User: Here is the target, a predicted PIN-domain nucleic acid-binding protein from Sporomusaceae: MRLWTYISTRFSHVALDTACFIYVFEDHPSYAGPVQELLQAINAGKIACTSSVLVFLECLVQPYKLENYSAAITCQRFLHLLNINYKAVDERIAVQAACLRATYNVKPMDAIHLATAIASGAKAFVTNDKELKRVANEIAVVILDDYCDEGHQ

And the starting minibinder: NERLREMLEFLRELQRMRREAEELFEESDDDEEGPKYRRRLEFFARIIAFLKKLIEEEEEEEEEEEEEQ

Predicted structure:
Amino acid sequence: MRLWTYISTRFSHVALDTACFIYVFEDHPSYAGPVQELLQAINAGKIACTSSVLVFLECLVQPYKLENYSAAITCQRFLHLLNINYKAVDERIAVQAACLRATYNVKPMDAIHLATAIASGAKAFVTNDKELKRVANEIAVVILDDYCDEGHQ
Amino acid sequence: NERLREMLEFLRELQRMRREAEELFEESDDDEEGPKYRRRLEFFARIIAFLKKLIEEEEEEEEEEEEEQ
């Protein structure tokens, strides 16, 4: 089963971690295709999407390190054109992220992404980090690797 | 449709930036710079291709909404 089909039939609102966007920008051989199909469904309004504003931070580090300012501008504008609500980190999200980090021992950036998803009412968090499954009591975790290459499900 | 207009403007700017990168690649005498410009061209090509797909879907949504009225 394709990723976007699985998601659209189960969840009205999702959040994406930064790896999703990176796979598209890098044209990852296994994950770029499934994520592109999901982004098309999001842009068409079939699935609502909220992600942390920190996606911009994480996507722009490498272009800035390489002094590739045209790629940085392109990435930034592309992210803004997607039908995604990028939520700022306020005190409420920071406190909730601290709780998730204390409870599940997740990395700080992951905790902020997860807290943002939960606070926004997203029903699933899309990632390729299998260790994030341990937060499944808080929000459904969808692993990209389960939906690529093999045409199953 | 404001979203479609923004997408079309971005496409036009990406195509301009790609042409400028092509000119820089053709003028490059530096063997170390050649692969760098090629990666930039490939990056723009990928973003342009995906943006075109998003534009097509946005245009199809407009047509469906008009037919429902």

How does it sit?

Reply: Two binder helices lie against a mostly helical target surface. On the first, F10 rests on target T74, R77, F78 and L81, while E13 forms a salt bridge with R77. On the second, F43, I47 and F50 cover a stretch including target F25, T74, L39 and F78, and L54 and E57 reach target Q40. All structures and binding effects here are computed, not measured.

User: The first trial makes L54Q and E57N in the binder. What happens?

Reply: L54 lies against target Q40 and N43, and E57 hydrogen-bonds to Q40. The pair is predicted to be strongly deleterious, leaving no reliable binding mode. Losing leucine's nonpolar cover may be responsible, though the shorter side chain at 57 could contribute. The start remains the baseline.

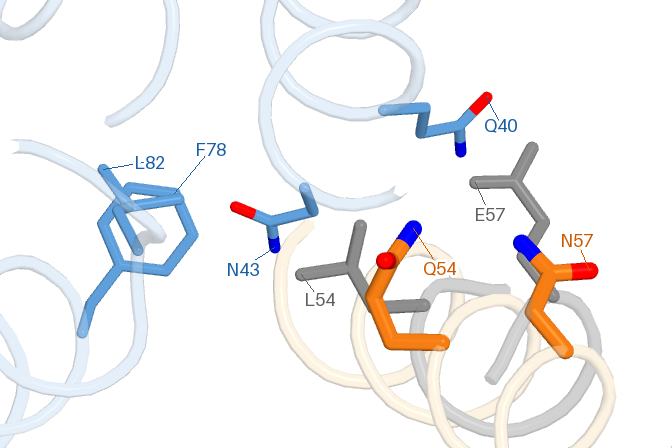
L54Q and E57N near target Q40, N43, F78 and L82, with old side chains gray, new ones orange and target residues blue. In every panel, a dashed line is a polar contact in that particular model; the text goes by what most predictions agree on, which may be fewer bonds.

User: What about E6M with E61L?

Reply: These glutamates only graze target L81 and A44, respectively. The predicted effect is neutral. M6 now settles on L81 and L61 on A44, but these peripheral contacts apparently add little, and neither mutation is kept.

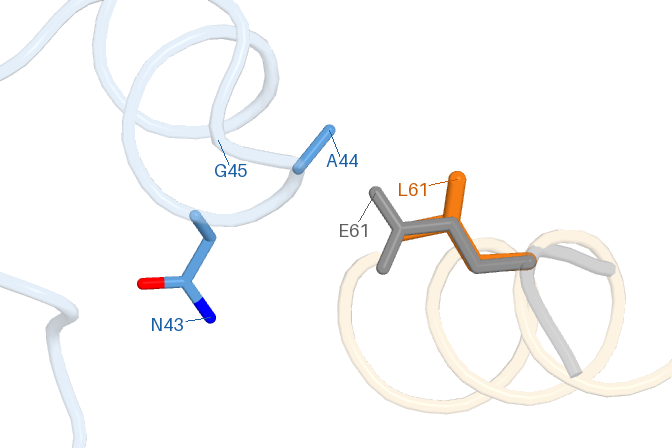
E61L beside target N43, A44 and G45.

User: And E63A alone?

Reply: E63 makes no lasting target contact. The mutation is predicted to be neutral and is dropped. Alanine makes none either, and although binder E57 loses its hydrogen bond to target Q40, that seems to cost little.

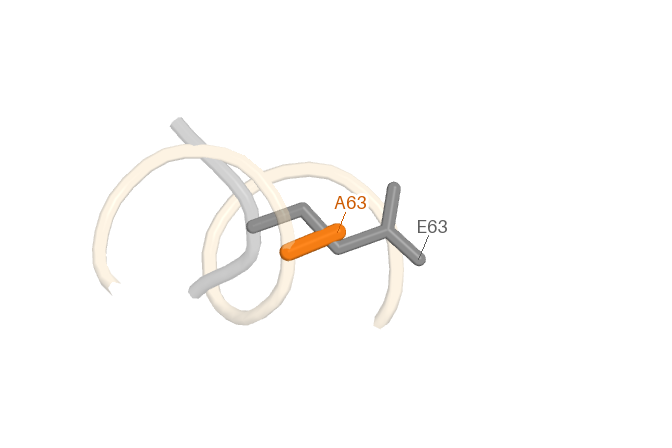
E63A, with no target residue close enough to draw.

User: How do R40Y and E57D fare?

Reply: Binder R40 brushes target N68, while E57 packs against and hydrogen-bonds to target Q40. Together they are predicted to be neutral. Tyrosine leans on N68, and aspartate keeps the hydrogen bond but loses the packing. Both sites may be tolerant, or the effects may cancel. The baseline stands.

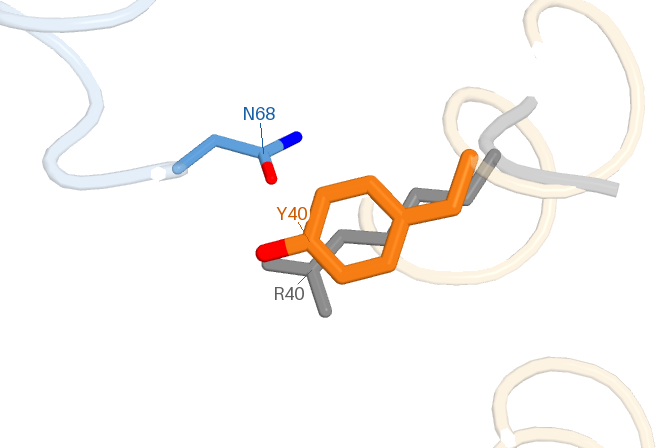
R40Y beside target N68.

User: Suppose we make F10E and R46T.

Reply: F10 covers target T74, R77, F78 and L81. R46 lies against target D27 and hydrogen-bonds to the backbone of F25. This combination is predicted to be deleterious, with no dependable docking, and is discarded. A carboxylate probably suits F10's largely nonpolar seat poorly, but this trial cannot separate the mutations.

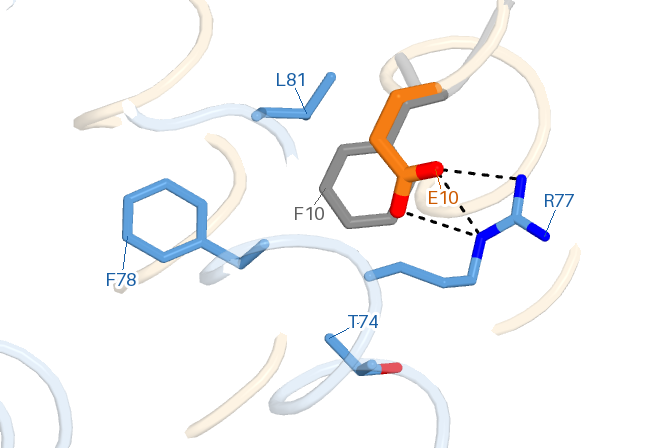
F10E among target T74, R77, F78 and L81.

User: What does R46T do by itself?

Reply: It replaces that same arginine touching target F25 and D27. It is predicted to be beneficial and becomes the baseline. Threonine gives up the hydrogen bond but still touches D27. Elsewhere, binder M7 gains contact with target L81, while F43 loses target C75. A compact side chain may let the helices seat better, though the contacts leave the reason unclear. The previous loss now points to F10E.

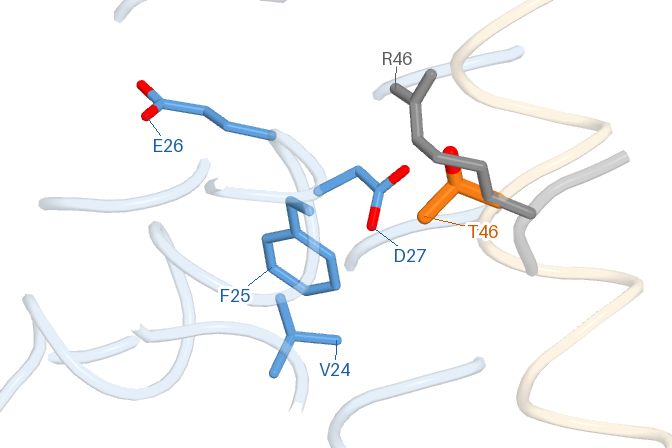
R46T beside target V24, F25, E26 and D27.

User: What follows from R3Y with L54N?

Reply: R3 hydrogen-bonds to target N43 and the backbone of L81, and L54 rests on target Q40 and N43. The prediction is strongly deleterious, without a convincing complex, so neither stays. Tyrosine may be unable to reproduce arginine's bonds. This is also another loss involving a polar amide at 54, though neither case isolates it.

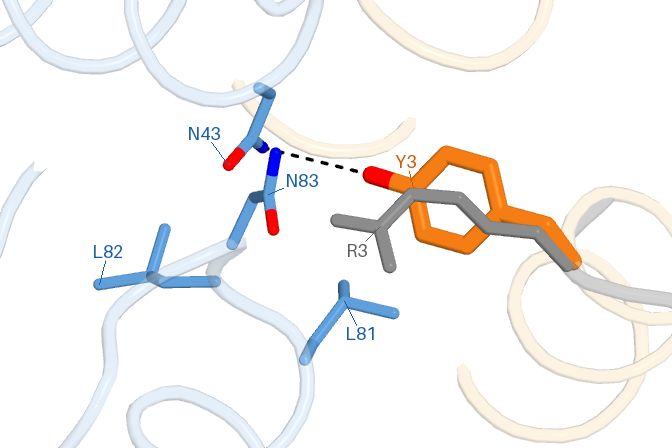
R3Y near target N43, L81, L82 and N83.

User: How about F10M and F44W?

Reply: In this baseline, F10 touches target R77, F78 and L81, and F44 touches target S70 and T74. The two are predicted to be strongly deleterious and are rejected. No trustworthy arrangement emerges. Methionine might cover too little, or tryptophan might crowd the target helix.

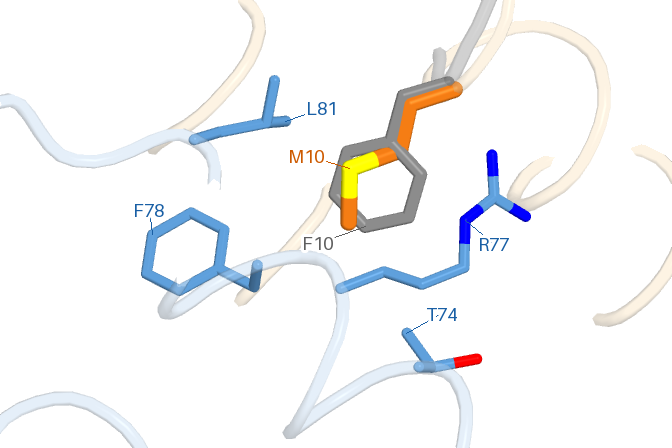
F10M among target T74, R77, F78 and L81.

User: And E27A with F43H?

Reply: Binder E27 has no consistent target partner, whereas F43 nestles against target F25, A71 and T74. A strongly deleterious effect is predicted, and the baseline holds. The binder finds no well-defined placement. F43H is the likelier cause, since histidine is smaller and more polar, although E27A could affect the binder's own fold.

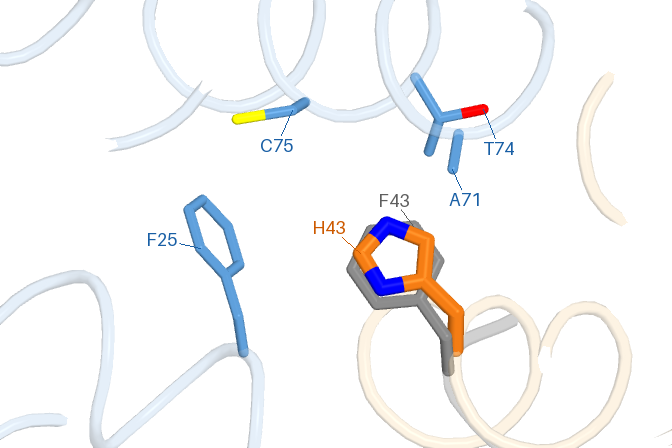
F43H among target F25, A71, T74 and C75.

User: What happens with F50L and K53R?

Reply: F50 spans target V24, Q36, L39, Q40 and F78, while K53 only skims Q36 and Q40. This pair is predicted to be strongly deleterious and is set aside. With no credible complex to inspect, I infer that leucine underfills the ring's site, but K53R is not cleared.

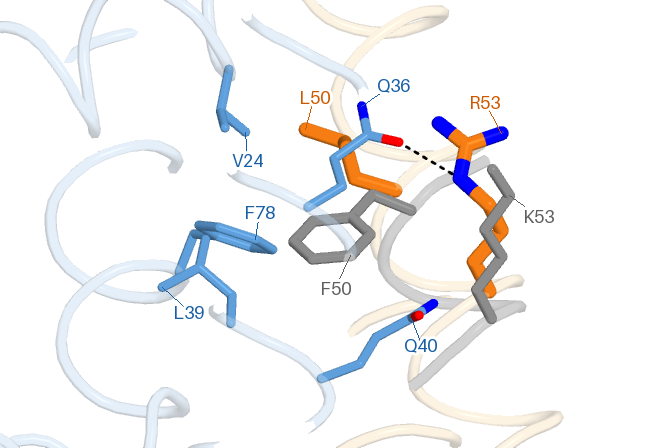
F50L and K53R near target V24, Q36, L39, Q40 and F78.

User: What about L41I and E42K?

Reply: Neither L41 nor E42 steadily touches the target. The pair is predicted to be beneficial, and both join R46T in the baseline. I41 stays off the interface, while K42 just reaches target E26 and D27. Binder F43 regains target C75, and F50 loses target V24. Reversing a negative charge near two acidic residues plausibly helps, although isoleucine's share is unknown.

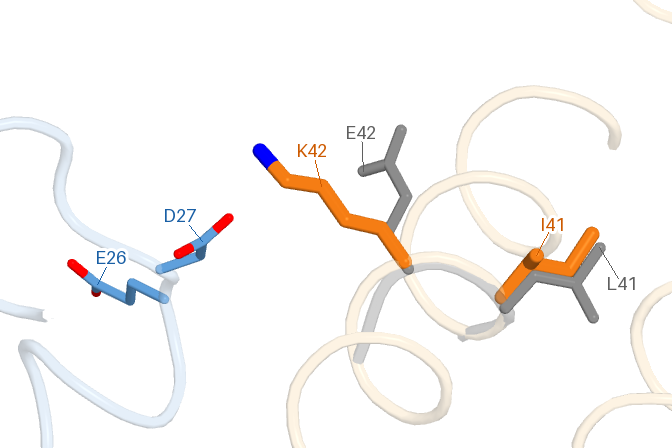
E42K and L41I near target E26 and D27.

User: Take R40S with F43Y.

Reply: R40 has only a glancing contact with target N68, and F43 sits on target F25, A71, T74 and C75. These are predicted to be neutral and are not retained. Serine hydrogen-bonds to N68. Tyrosine preserves most of the ring's packing and hydrogen-bonds to the backbones of A71 and C75. The new bonds may merely repay the cost of taking polar groups out of water.

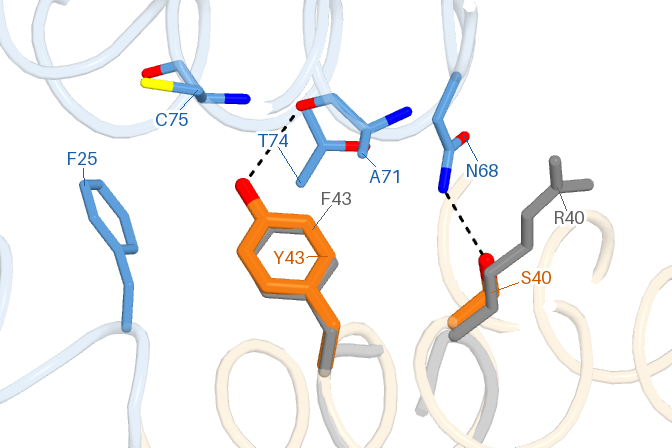
F43Y and R40S near target F25, N68, A71, T74 and C75.

User: How do F10D and F50W do?

Reply: F10 rests on target T74, R77, F78 and L81, and F50 on target Q36, L39, Q40 and F78. Replacing both is predicted to be strongly deleterious, so the baseline is unchanged. The docking becomes uncertain. Aspartate probably shares glutamate's mismatch at 10, and tryptophan may be too bulky at 50, but either could suffice.

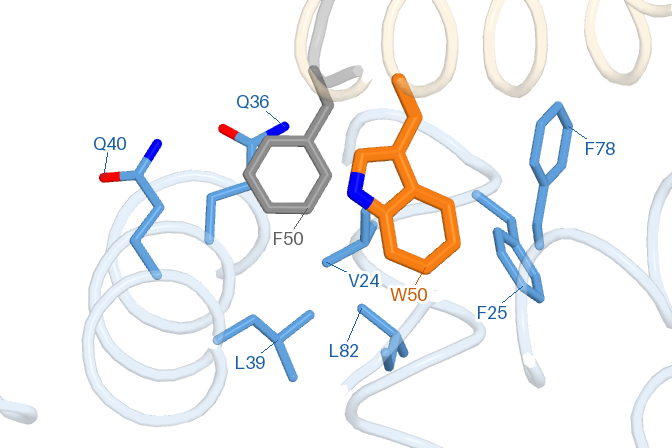
F50W among target V24, F25, Q36, L39, Q40, F78 and L82.

User: And E57Q with E61M?

Reply: E57 now simply leans on target Q40, and E61 hardly reaches target A44. The predicted effect is beneficial, and both enter the baseline. Q57 adds a hydrogen bond to Q40's backbone, and M61 packs against A44. Glutamine can donate to a backbone carbonyl, unlike charged glutamate, which may help. Leucine at 61 reached A44 in a neutral pair, so that contact alone may not explain the gain.

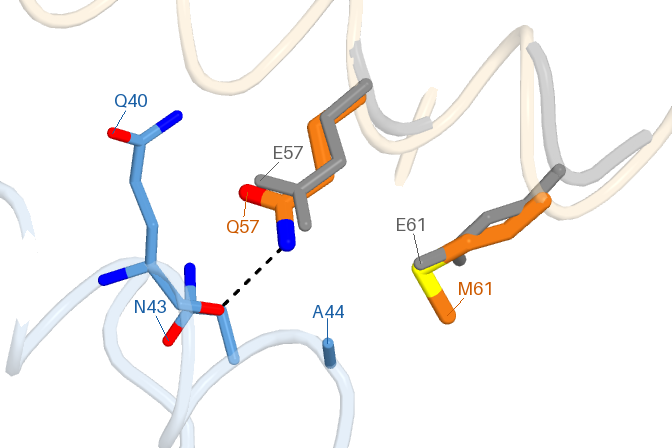
E57Q and E61M beside target Q40, N43 and A44.

User: What do E13D and E33L change?

Reply: E13 forms the salt bridge with target R77, and E33 has no regular target contact. They are predicted to be neutral, and neither is adopted. D13 maintains the bridge and L33 stays uninvolved. The flexible arginine can presumably meet either acid.

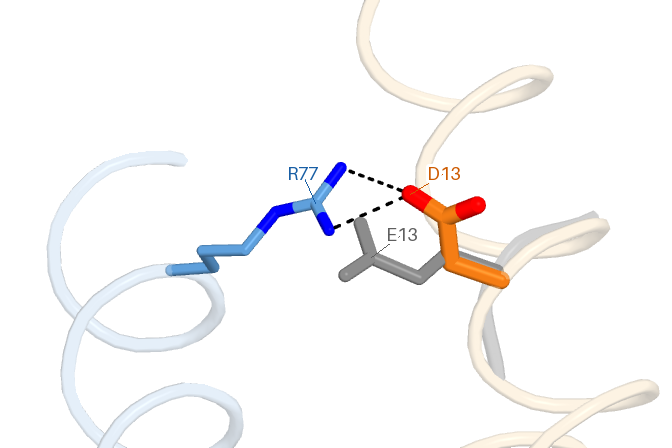
E13D beside target R77.

User: What about F10M with Q57V?

Reply: F10 lies on target T74, R77, F78 and L81, and Q57 packs on target Q40 and bonds to its backbone. The outcome is predicted to be neutral, leaving the baseline in place. Methionine touches the same residues as the ring. Valine trades the hydrogen bond for packing on target Q40, N43 and A44, so that bond appears replaceable. Methionine's apparent fit also shifts suspicion for the earlier loss toward F44W, although the backgrounds differ.

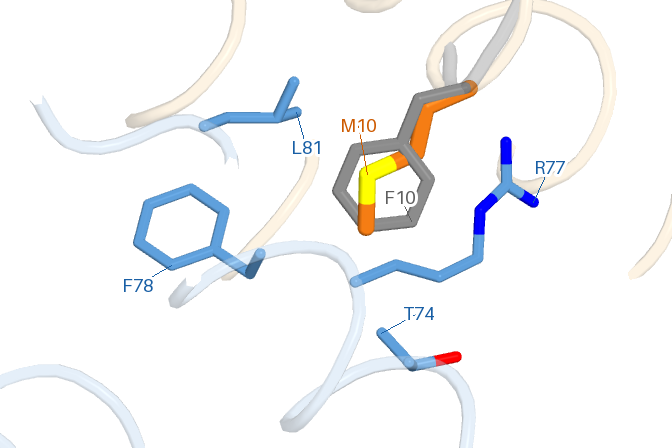
F10M among target T74, R77, F78 and L81.

User: Which design is best overall?

Reply: The one carrying L41I, E42K, R46T, E57Q and E61M: NERLREMLEFLRELQRMRREAEELFEESDDDEEGPKYRRRIKFFATIIAFLKKLIEQEEEMEEEEEEEQ

It is predicted to bind far better than the start, with a confidently modelled interface in which K42 forms a salt bridge with target D27.

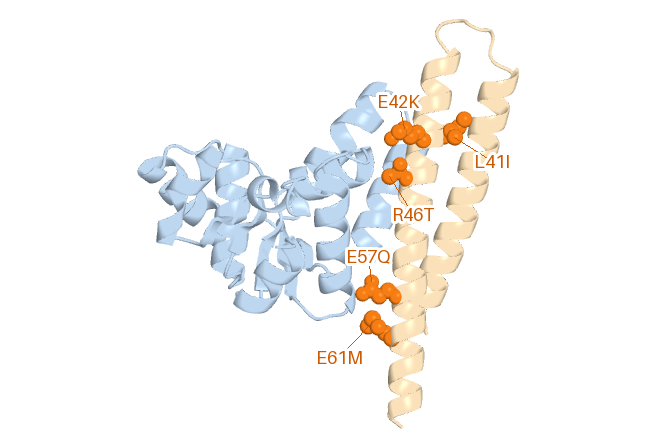
The final complex, with the target pale blue, the binder pale orange and side chains that differ from the start as orange spheres.

User: So what does this target want from a binder?

Reply: The predictions favor a nonpolar core at binder positions 10, 43, 47 and 50, covering target F25, L39, T74, F78 and L81. Position 10 appears to accept phenylalanine or methionine, and 43 phenylalanine or tyrosine. Position 50 does best with phenylalanine among the residues tried, while I47 is untested.

Around that core, they favor an acid at 13 for target R77, lysine at 42 near target E26 and D27, and threonine over arginine at 46. Glutamine or valine at 57, alongside methionine at 61, suits target Q40 and A44.

They argue against acids at 10. More tentatively, because these mutations come in pairs, they discourage histidine at 43, tryptophan at 44, leucine or tryptophan at 50, polar amides replacing L54, and tyrosine replacing R3.